Point mutations in a nanobody designed against a Mytilus galloprovincialis peptidase A2 domain-containing protein

Target sequence: MVGKSNETHVYVNGKKCKSLIDSGSMVSTISEPTLRYLHPVPTVKTLDEFILSVRVAEGSQLPYHGYVEVNIKVPFHTESMMVPLLVVPETDYNRSVPVIIGTNVLRPIKSTLTCDSQVNIPREWETAFSAMDASITSLVKVNK

Starting nanobody (numbered sequentially, not by an antibody scheme): EVQLVESGGGLVQAGGSLRLSCVASGIKLFFFPIAWYRQPPGNERDWVATIFLSHIKYADSVKGRFTVSRDNAKNTLYLQMNSLEPEDTATYYCWDENRQIWGQGTLVTVSS

Here is the predicted structure of the unmutated complex.
Amino acid sequence: MVGKSNETHVYVNGKKCKSLIDSGSMVSTISEPTLRYLHPVPTVKTLDEFILSVRVAEGSQLPYHGYVEVNIKVPFHTESMMVPLLVVPETDYNRSVPVIIGTNVLRPIKSTLTCDSQVNIPREWETAFSAMDASITSLVKVNK
Amino acid sequence: EVQLVESGGGLVQAGGSLRLSCVASGIKLFFFPIAWYRQPPGNERDWVATIFLSHIKYADSVKGRFTVSRDNAKNTLYLQMNSLEPEDTATYYCWDENRQIWGQGTLVTVSS
Repeated sequence: MVGKSNETHVYVNGKKCKSLIDSGSMVSTISEPTLRYLHPVPTVKTLDEFILSVRVAEGSQLPYHGYVEVNIKVPFHTESMMVPLLVVPETDYNRSVPVIIGTNVLRPIKSTLTCDSQVNIPREWETAFSAMDASITSLVKVNK
Repeated sequence: EVQLVESGGGLVQAGGSLRLSCVASGIKLFFFPIAWYRQPPGNERDWVATIFLSHIKYADSVKGRFTVSRDNAKNTLYLQMNSLEPEDTATYYCWDENRQIWGQGTLVTVSS
């Protein structure tokens, strides 16, 4: 029960992918081997015009091979959106959890969901959305 | 360090047009949701529009009159404002929603 509360699934170009909801990451990623299972298979694009330097929690740079534009759909809502995912090399972790959803995608997803009063948001998604907002709004709530 | 710098504001007659720019450094605008806000004199900041990848949303008050676009090579966001009205008078800001960072703003004054 406890221990994998931030792991869920999303549909990436129609493919069900296990994902980590990571409110501590400003970028979103997909493992490179996972791309061949997407339909359509997305074109990997380079960032040559702008160098993107991404660091992990330990301060080291996140290796990546470019990015893809993919359609993301959450399982509890019918609308989807095109998002950019960084293409990263396979690791022991992302072999079983190929997608990481960071705040650059979580915030637009949240905005889409709050416009639809019919949606029941699963607890793991509510927790991630609250974690994003808590760093910004907790002082406002206390000072009311 | 991330910086957003707006420009292109000025005085314009009602019915006129202006194009605002927001130049970013330290982030790639393409990868993050970026918004235009405006703050009328003596009022709170109001949302104008948001762009993320190919998704663009507009506030109802500006639909059909304002257009957002992005030049990825120049890392610049644009707000084309047409059919301006005195009620559009405000300081216009761009905002990085993900990092919660504001630009310094550019003043637009629409005279009747």

All structures and binding outcomes described here were predicted by computation, and none was measured experimentally.

1. The first mutant carried F31L, in CDR1 of the nanobody. Phe31 lay against the target's Leu47, Tyr67, Pro84 and Leu86, and its backbone formed a hydrogen bond with target Asn104. The modelled interaction became stronger, and the mutant replaced the starting design as the current lead. Leu31 kept the hydrogen bond and touched the target's Phe50 and Pro84. Since it reached less of the target than the ring had, the gain probably came from the way a smaller, branched side chain fitted this hydrophobic surface.

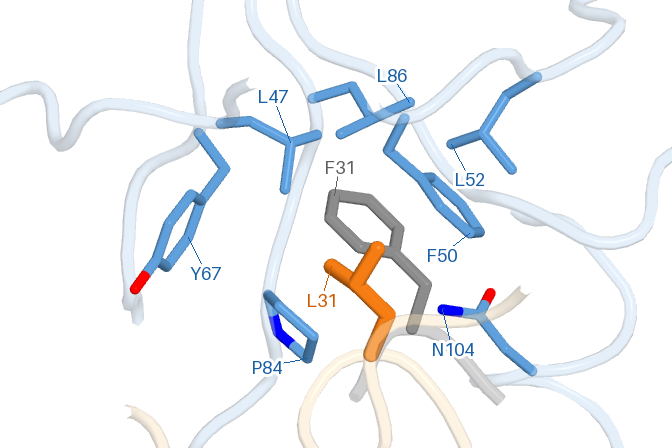
F31L, with the old side chain in gray, the new one in orange and target residues, including Leu47, Phe50, Tyr67, Pro84 and Asn104, in blue. Throughout, dashed lines are the polar contacts of just the one model drawn; some don't hold up in repeat predictions, and the text doesn't count them.

2. Q100K placed a positive charge in CDR3, where Gln100 made no consistent contact with the target in the current lead. The modelled interaction was essentially unchanged, and the mutation was not kept. Lys100 came near the target's Arg107, which is also positive. Any repulsion appeared to matter little, perhaps because both flexible side chains could move apart.

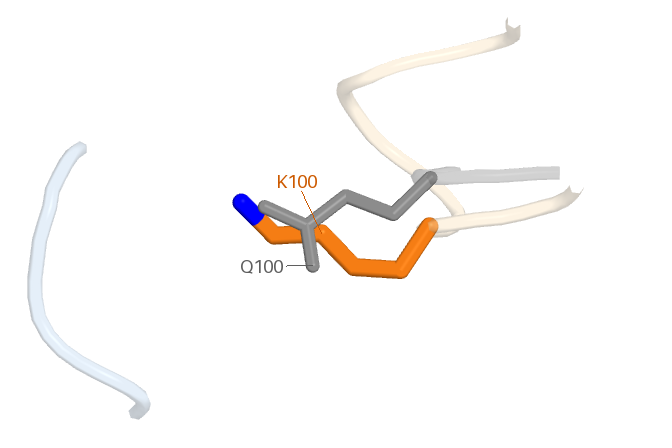
Q100K, with no target residue near enough to be drawn.

3. F32M exchanged an aromatic ring in CDR1 for a flexible thioether chain. Phe32 rested on Met26 and Val27 in a target loop and on Asn104 in a target helix. This mutation weakened the modelled interaction and was discarded. Met32 touched only target Met26, which suggested that the breadth of the ring was needed to span the loop and the helix.

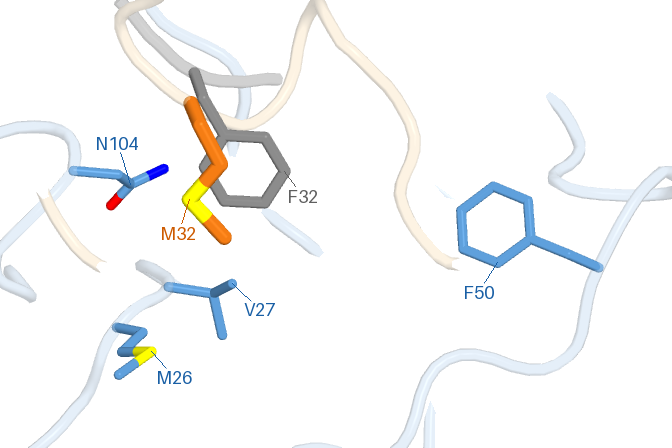
F32M, shown with target Met26, Val27, Phe50 and Asn104.

4. In CDR2, H55T replaced a histidine that leaned on target Met81 and formed a hydrogen bond with the backbone of target Met82. The modelled interaction grew stronger, so the current lead now carried F31L and H55T. Thr55 had no lasting contact with the target, and the contacts therefore did not explain the gain. A small side chain may have let the CDR2 loop settle more comfortably beside the target strand.

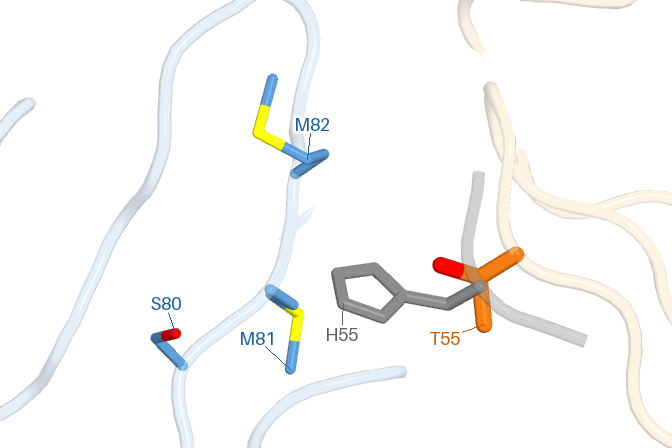
H55T beside target Ser80, Met81 and Met82.

5. F30L shortened a CDR1 side chain that contacted the target's Leu47 and Tyr67. The result was a stronger modelled interaction, and F30L joined F31L and H55T in the current lead. Leu30 stayed against target Tyr67 but no longer reached Leu47, and a salt bridge between nanobody Glu97 and target Arg107 disappeared. These losses offered no direct explanation. As at position 31, leucine may have supplied enough hydrophobic surface while being easier to accommodate than a rigid ring.

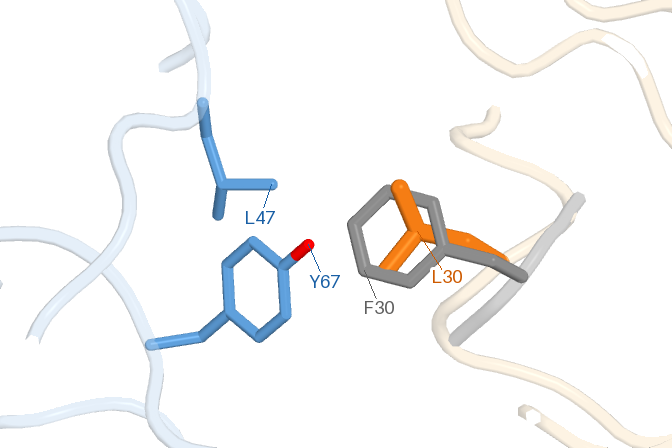
F30L with target Leu47 and Tyr67.

6. F32W enlarged the CDR1 ring that lay across the target's Met26, Val27 and Asn104. The modelled interaction was weaker, and Phe32 was retained. Trp32 touched the same target residues, and nanobody Lys28 even gained a salt bridge with target Asp48, so lost contacts could not account for the result. Taken with F32M, it suggested a site matched to the size and shape of a phenyl ring, which methionine covered incompletely and the larger indole fitted less well.

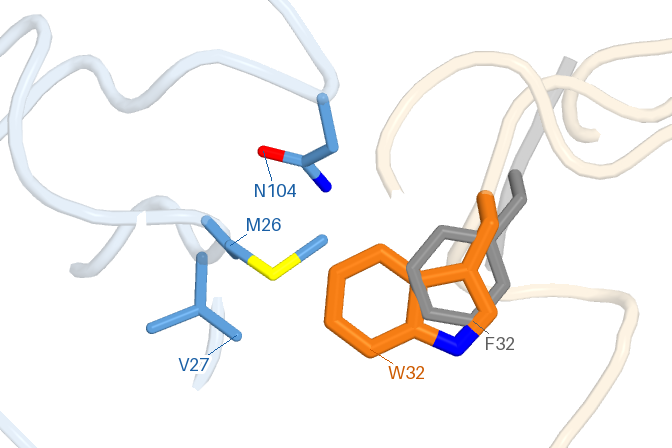
F32W with target Met26, Val27 and Asn104.

7. N98Q lengthened an amide side chain in CDR3 by one methylene group. Asn98 sat against target Thr103 and formed hydrogen bonds with both that residue and target Arg107. The strength of the modelled interaction stayed about the same, and the current lead stood. Gln98 kept the hydrogen bond to Thr103, traded the one to Arg107 for another to the backbone of target Asn104, and lay along these helical residues. Either amide could apparently find partners on this polar stretch of the target.

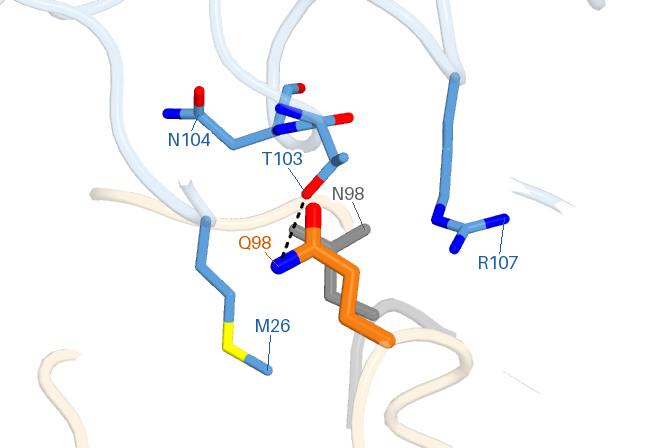
N98Q among target Met26, Thr103, Asn104 and Arg107.

8. F52Y added a hydroxyl group to a CDR2 ring lodged between Val83 and Pro84 of a target strand and Pro108 of a target helix. The modelled interaction weakened, and the mutant was set aside. Tyr52 preserved those contacts and formed a hydrogen bond with the backbone of target Asn104, while nanobody Pro33 lost its contact with that residue. The new bond may not have repaid the cost of putting a polar group into a largely nonpolar site and disturbing the neighbouring packing.

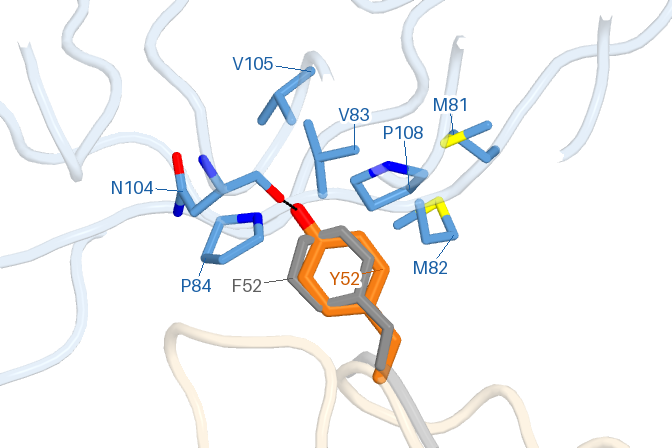
F52Y with target Val83, Pro84, Asn104, Val105 and Pro108.

9. K28I substituted a branched hydrocarbon for a CDR1 lysine that lay against target Phe50. No appreciable change in the modelled interaction followed, and Lys28 remained in the current lead. Ile28 reached Leu47, Phe50 and Leu52 in the target loop, and nanobody Asn75 also came into contact with Phe50. Although the chemistry suited this greasy loop, the added contacts brought no predicted benefit, possibly because the aliphatic part of lysine already served well enough.

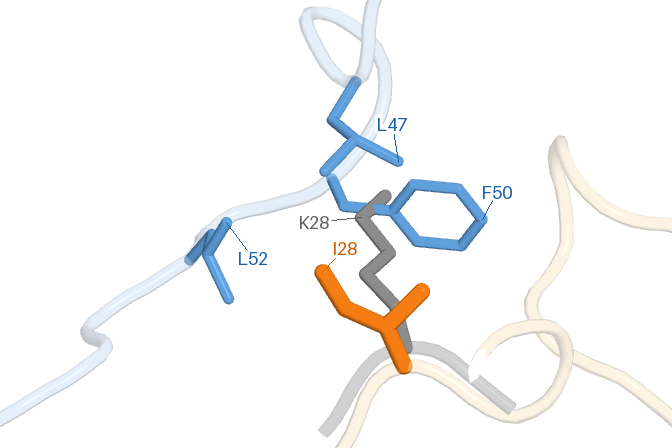
K28I next to target Leu47, Phe50 and Leu52.

10. F52L removed the aromatic ring from the CDR2 position that met the target's Val83, Pro84 and Pro108. This gave a weaker modelled interaction, and the mutation was dropped. Leu52 of the nanobody still touched the same residues. Elsewhere, nanobody Leu31 gained contacts with target Leu47 and Tyr67, and nanobody Asn98 with target Met26, so the contacts alone did not explain the decline. A flat ring probably filled the space between the target prolines better than leucine did, and the substitution that had helped in CDR1 did not transfer to this site.

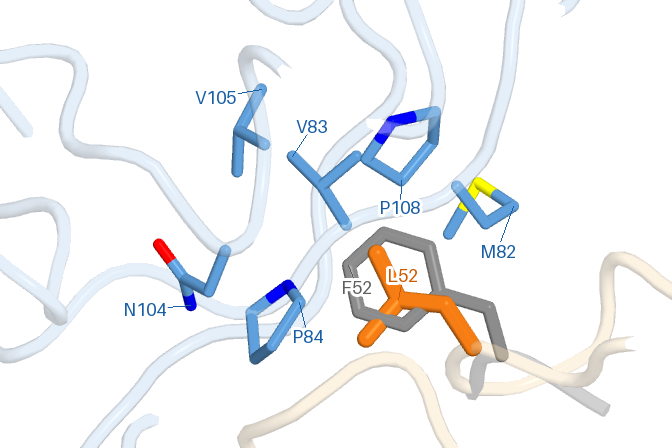
F52L with target Val83, Pro84, Val105 and Pro108.

11. Q100K was tested again, now in a current lead that included H55T and F30L and in which CDR3 residue Gln100 touched target Ile136. The modelled interaction again held level, and the glutamine stayed. Lys100 found no stable partner on the target. The contact with Ile136 thus seemed dispensable, as would be expected at the margin of an interface.

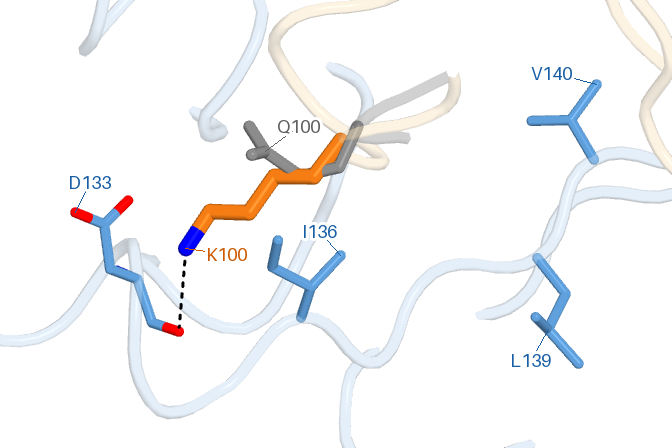
Q100K near target Asp133, Ile136, Leu139 and Val140.

12. L31P introduced proline into CDR1. Leu31 at this stage contacted the target's Pro84 and Leu86, with its backbone hydrogen-bonded to target Asn104. The modelled interaction became far weaker, and the mutant was rejected. Pro31 retained the hydrogen bond but lost the side-chain contacts, so that bond was evidently insufficient by itself. Proline was probably too short to reach the hydrophobic face of the target strand, and its restricted backbone may also have strained the loop carrying nanobody Leu30 and Phe32.

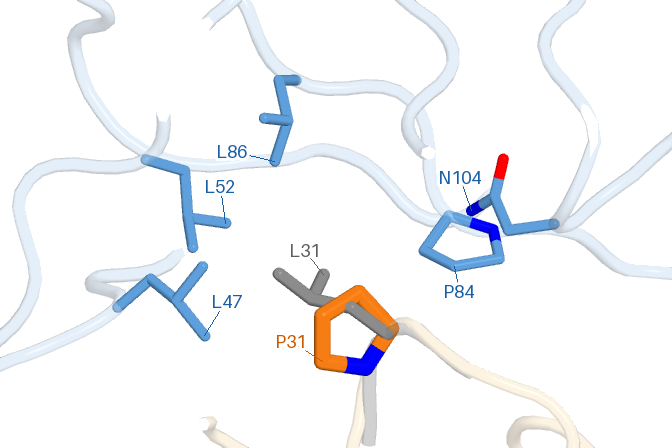
L31P with target Leu47, Leu52, Pro84, Leu86 and Asn104.

13. S54R put a long, positively charged side chain in place of a CDR2 serine that only grazed target Met82. The modelled interaction was neither clearly stronger nor weaker, and the serine was kept. Arg54 formed a salt bridge with target Glu69 but also approached target Lys45. Attraction to the one may have been offset by repulsion from the other.

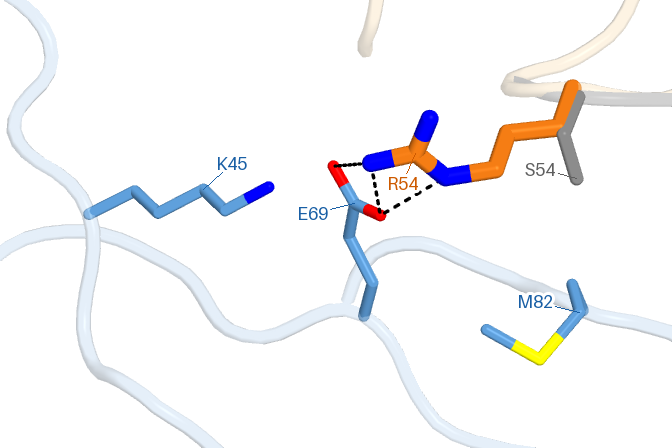
S54R with target Lys45, Glu69 and Met82.

14. F52M put a flexible, unbranched chain in place of the CDR2 ring that touched the target's Val83, Pro84 and Pro108. The modelled interaction lost strength, leaving the current lead as it was. Met52 held on to the strand residues Val83 and Pro84 but no longer met Pro108 in the helix. With tyrosine, leucine and methionine all predicted to be inferior, the site appeared to favor a side chain that was both aromatic and wholly nonpolar.

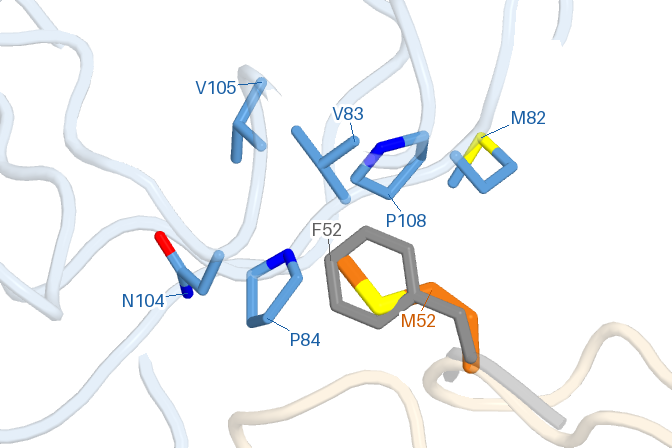
F52M with target Met82, Val83, Pro84 and Pro108.

15. L31F restored the original CDR1 residue, this time alongside Leu30 and Thr55. The leucine it replaced lay on target Pro84 and Leu86 and made the backbone hydrogen bond to target Asn104. A weaker modelled interaction resulted, and Leu31 was retained. Phe31 kept these contacts and added the target's Leu47, Leu52 and Tyr67. Nanobody Phe32 also reached target Leu52, whereas nanobody Glu97 lost contact with target Arg107. Leucine had now been preferred in two backgrounds despite touching less, which suggested that the bulkier ring made the rest of the nanobody sit less well.

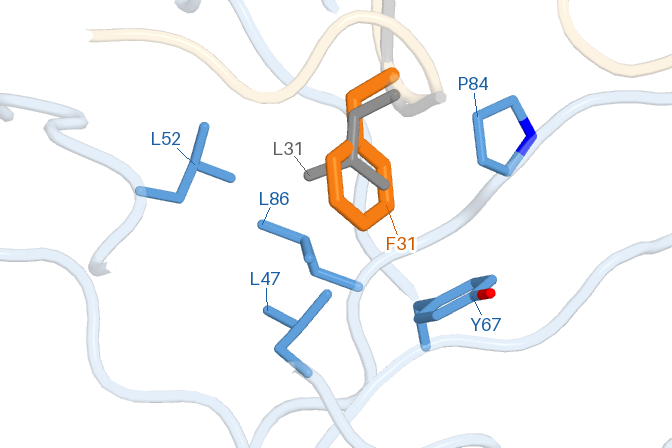
L31F with target Leu47, Leu52, Tyr67, Pro84 and Leu86.

16. R99Y replaced a charged CDR3 residue, which rested on target Met26, with an aromatic one. The modelled interaction remained much as before, and the mutation was not adopted. Tyr99 also rested on Met26, and the salt bridge between nanobody Glu97 and target Arg107 reappeared. Either the arginine chain or the tyrosine ring seemed able to cover the methionine, and the salt bridge brought no evident advantage.

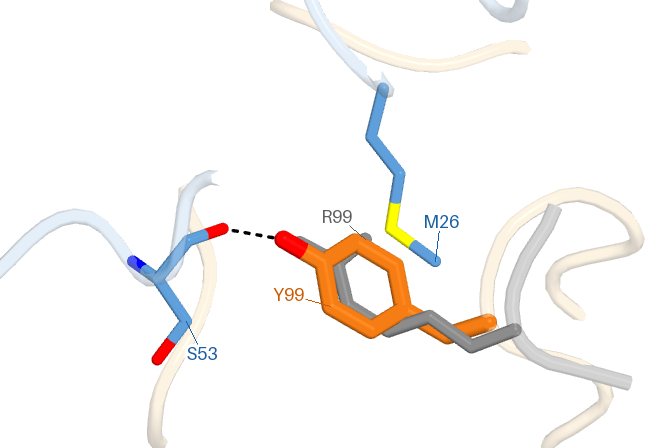
R99Y with target Met26 and Ser53.

The best design overall carried F30L, F31L and H55T. Its modelled interaction was far stronger than that of the starting nanobody, and its interface was predicted with confidence.

Final nanobody: EVQLVESGGGLVQAGGSLRLSCVASGIKLLLFPIAWYRQPPGNERDWVATIFLSTIKYADSVKGRFTVSRDNAKNTLYLQMNSLEPEDTATYYCWDENRQIWGQGTLVTVSS

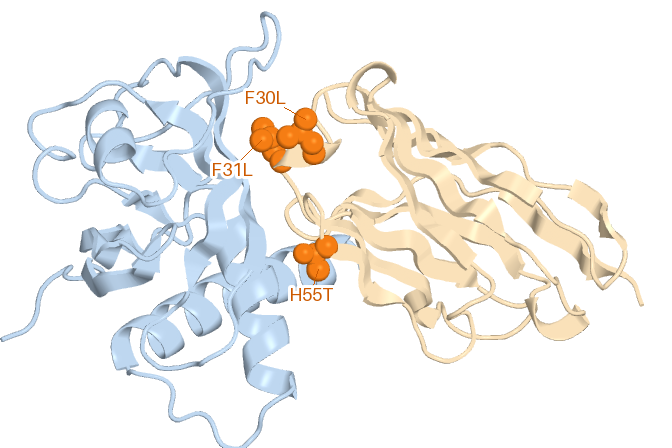
The final complex, with the target in pale blue, the nanobody in pale orange and the side chains that differ from the starting design as orange spheres.

Overall, the predictions favored a binder with well-fitted hydrophobic side chains in CDR1 and CDR2. Leucine was preferred at nanobody position 30, against target Tyr67, and at position 31, against target Pro84 and Leu86 with a backbone hydrogen bond to Asn104. Phenylalanine was preferred at position 32, across target Met26, Val27 and Asn104, and at position 52, between target Val83, Pro84 and Pro108. Nanobody Pro33 and Leu53 added contacts with the target helix and strands, respectively, but were never varied. Threonine was favored over histidine at position 55, and either amide served at position 98, near target Thr103. The changes tried at nanobody positions 28, 54, 99 and 100 made little difference.

The predictions argued against proline at nanobody position 31 above all, against phenylalanine at 30 or 31, and against every replacement tried for Phe32 or Phe52, whether larger, more polar or aliphatic. Extra contacts, hydrogen bonds and salt bridges did not in themselves improve predicted binding, which appeared to depend more on matching each hydrophobic side chain to the size and shape of its site.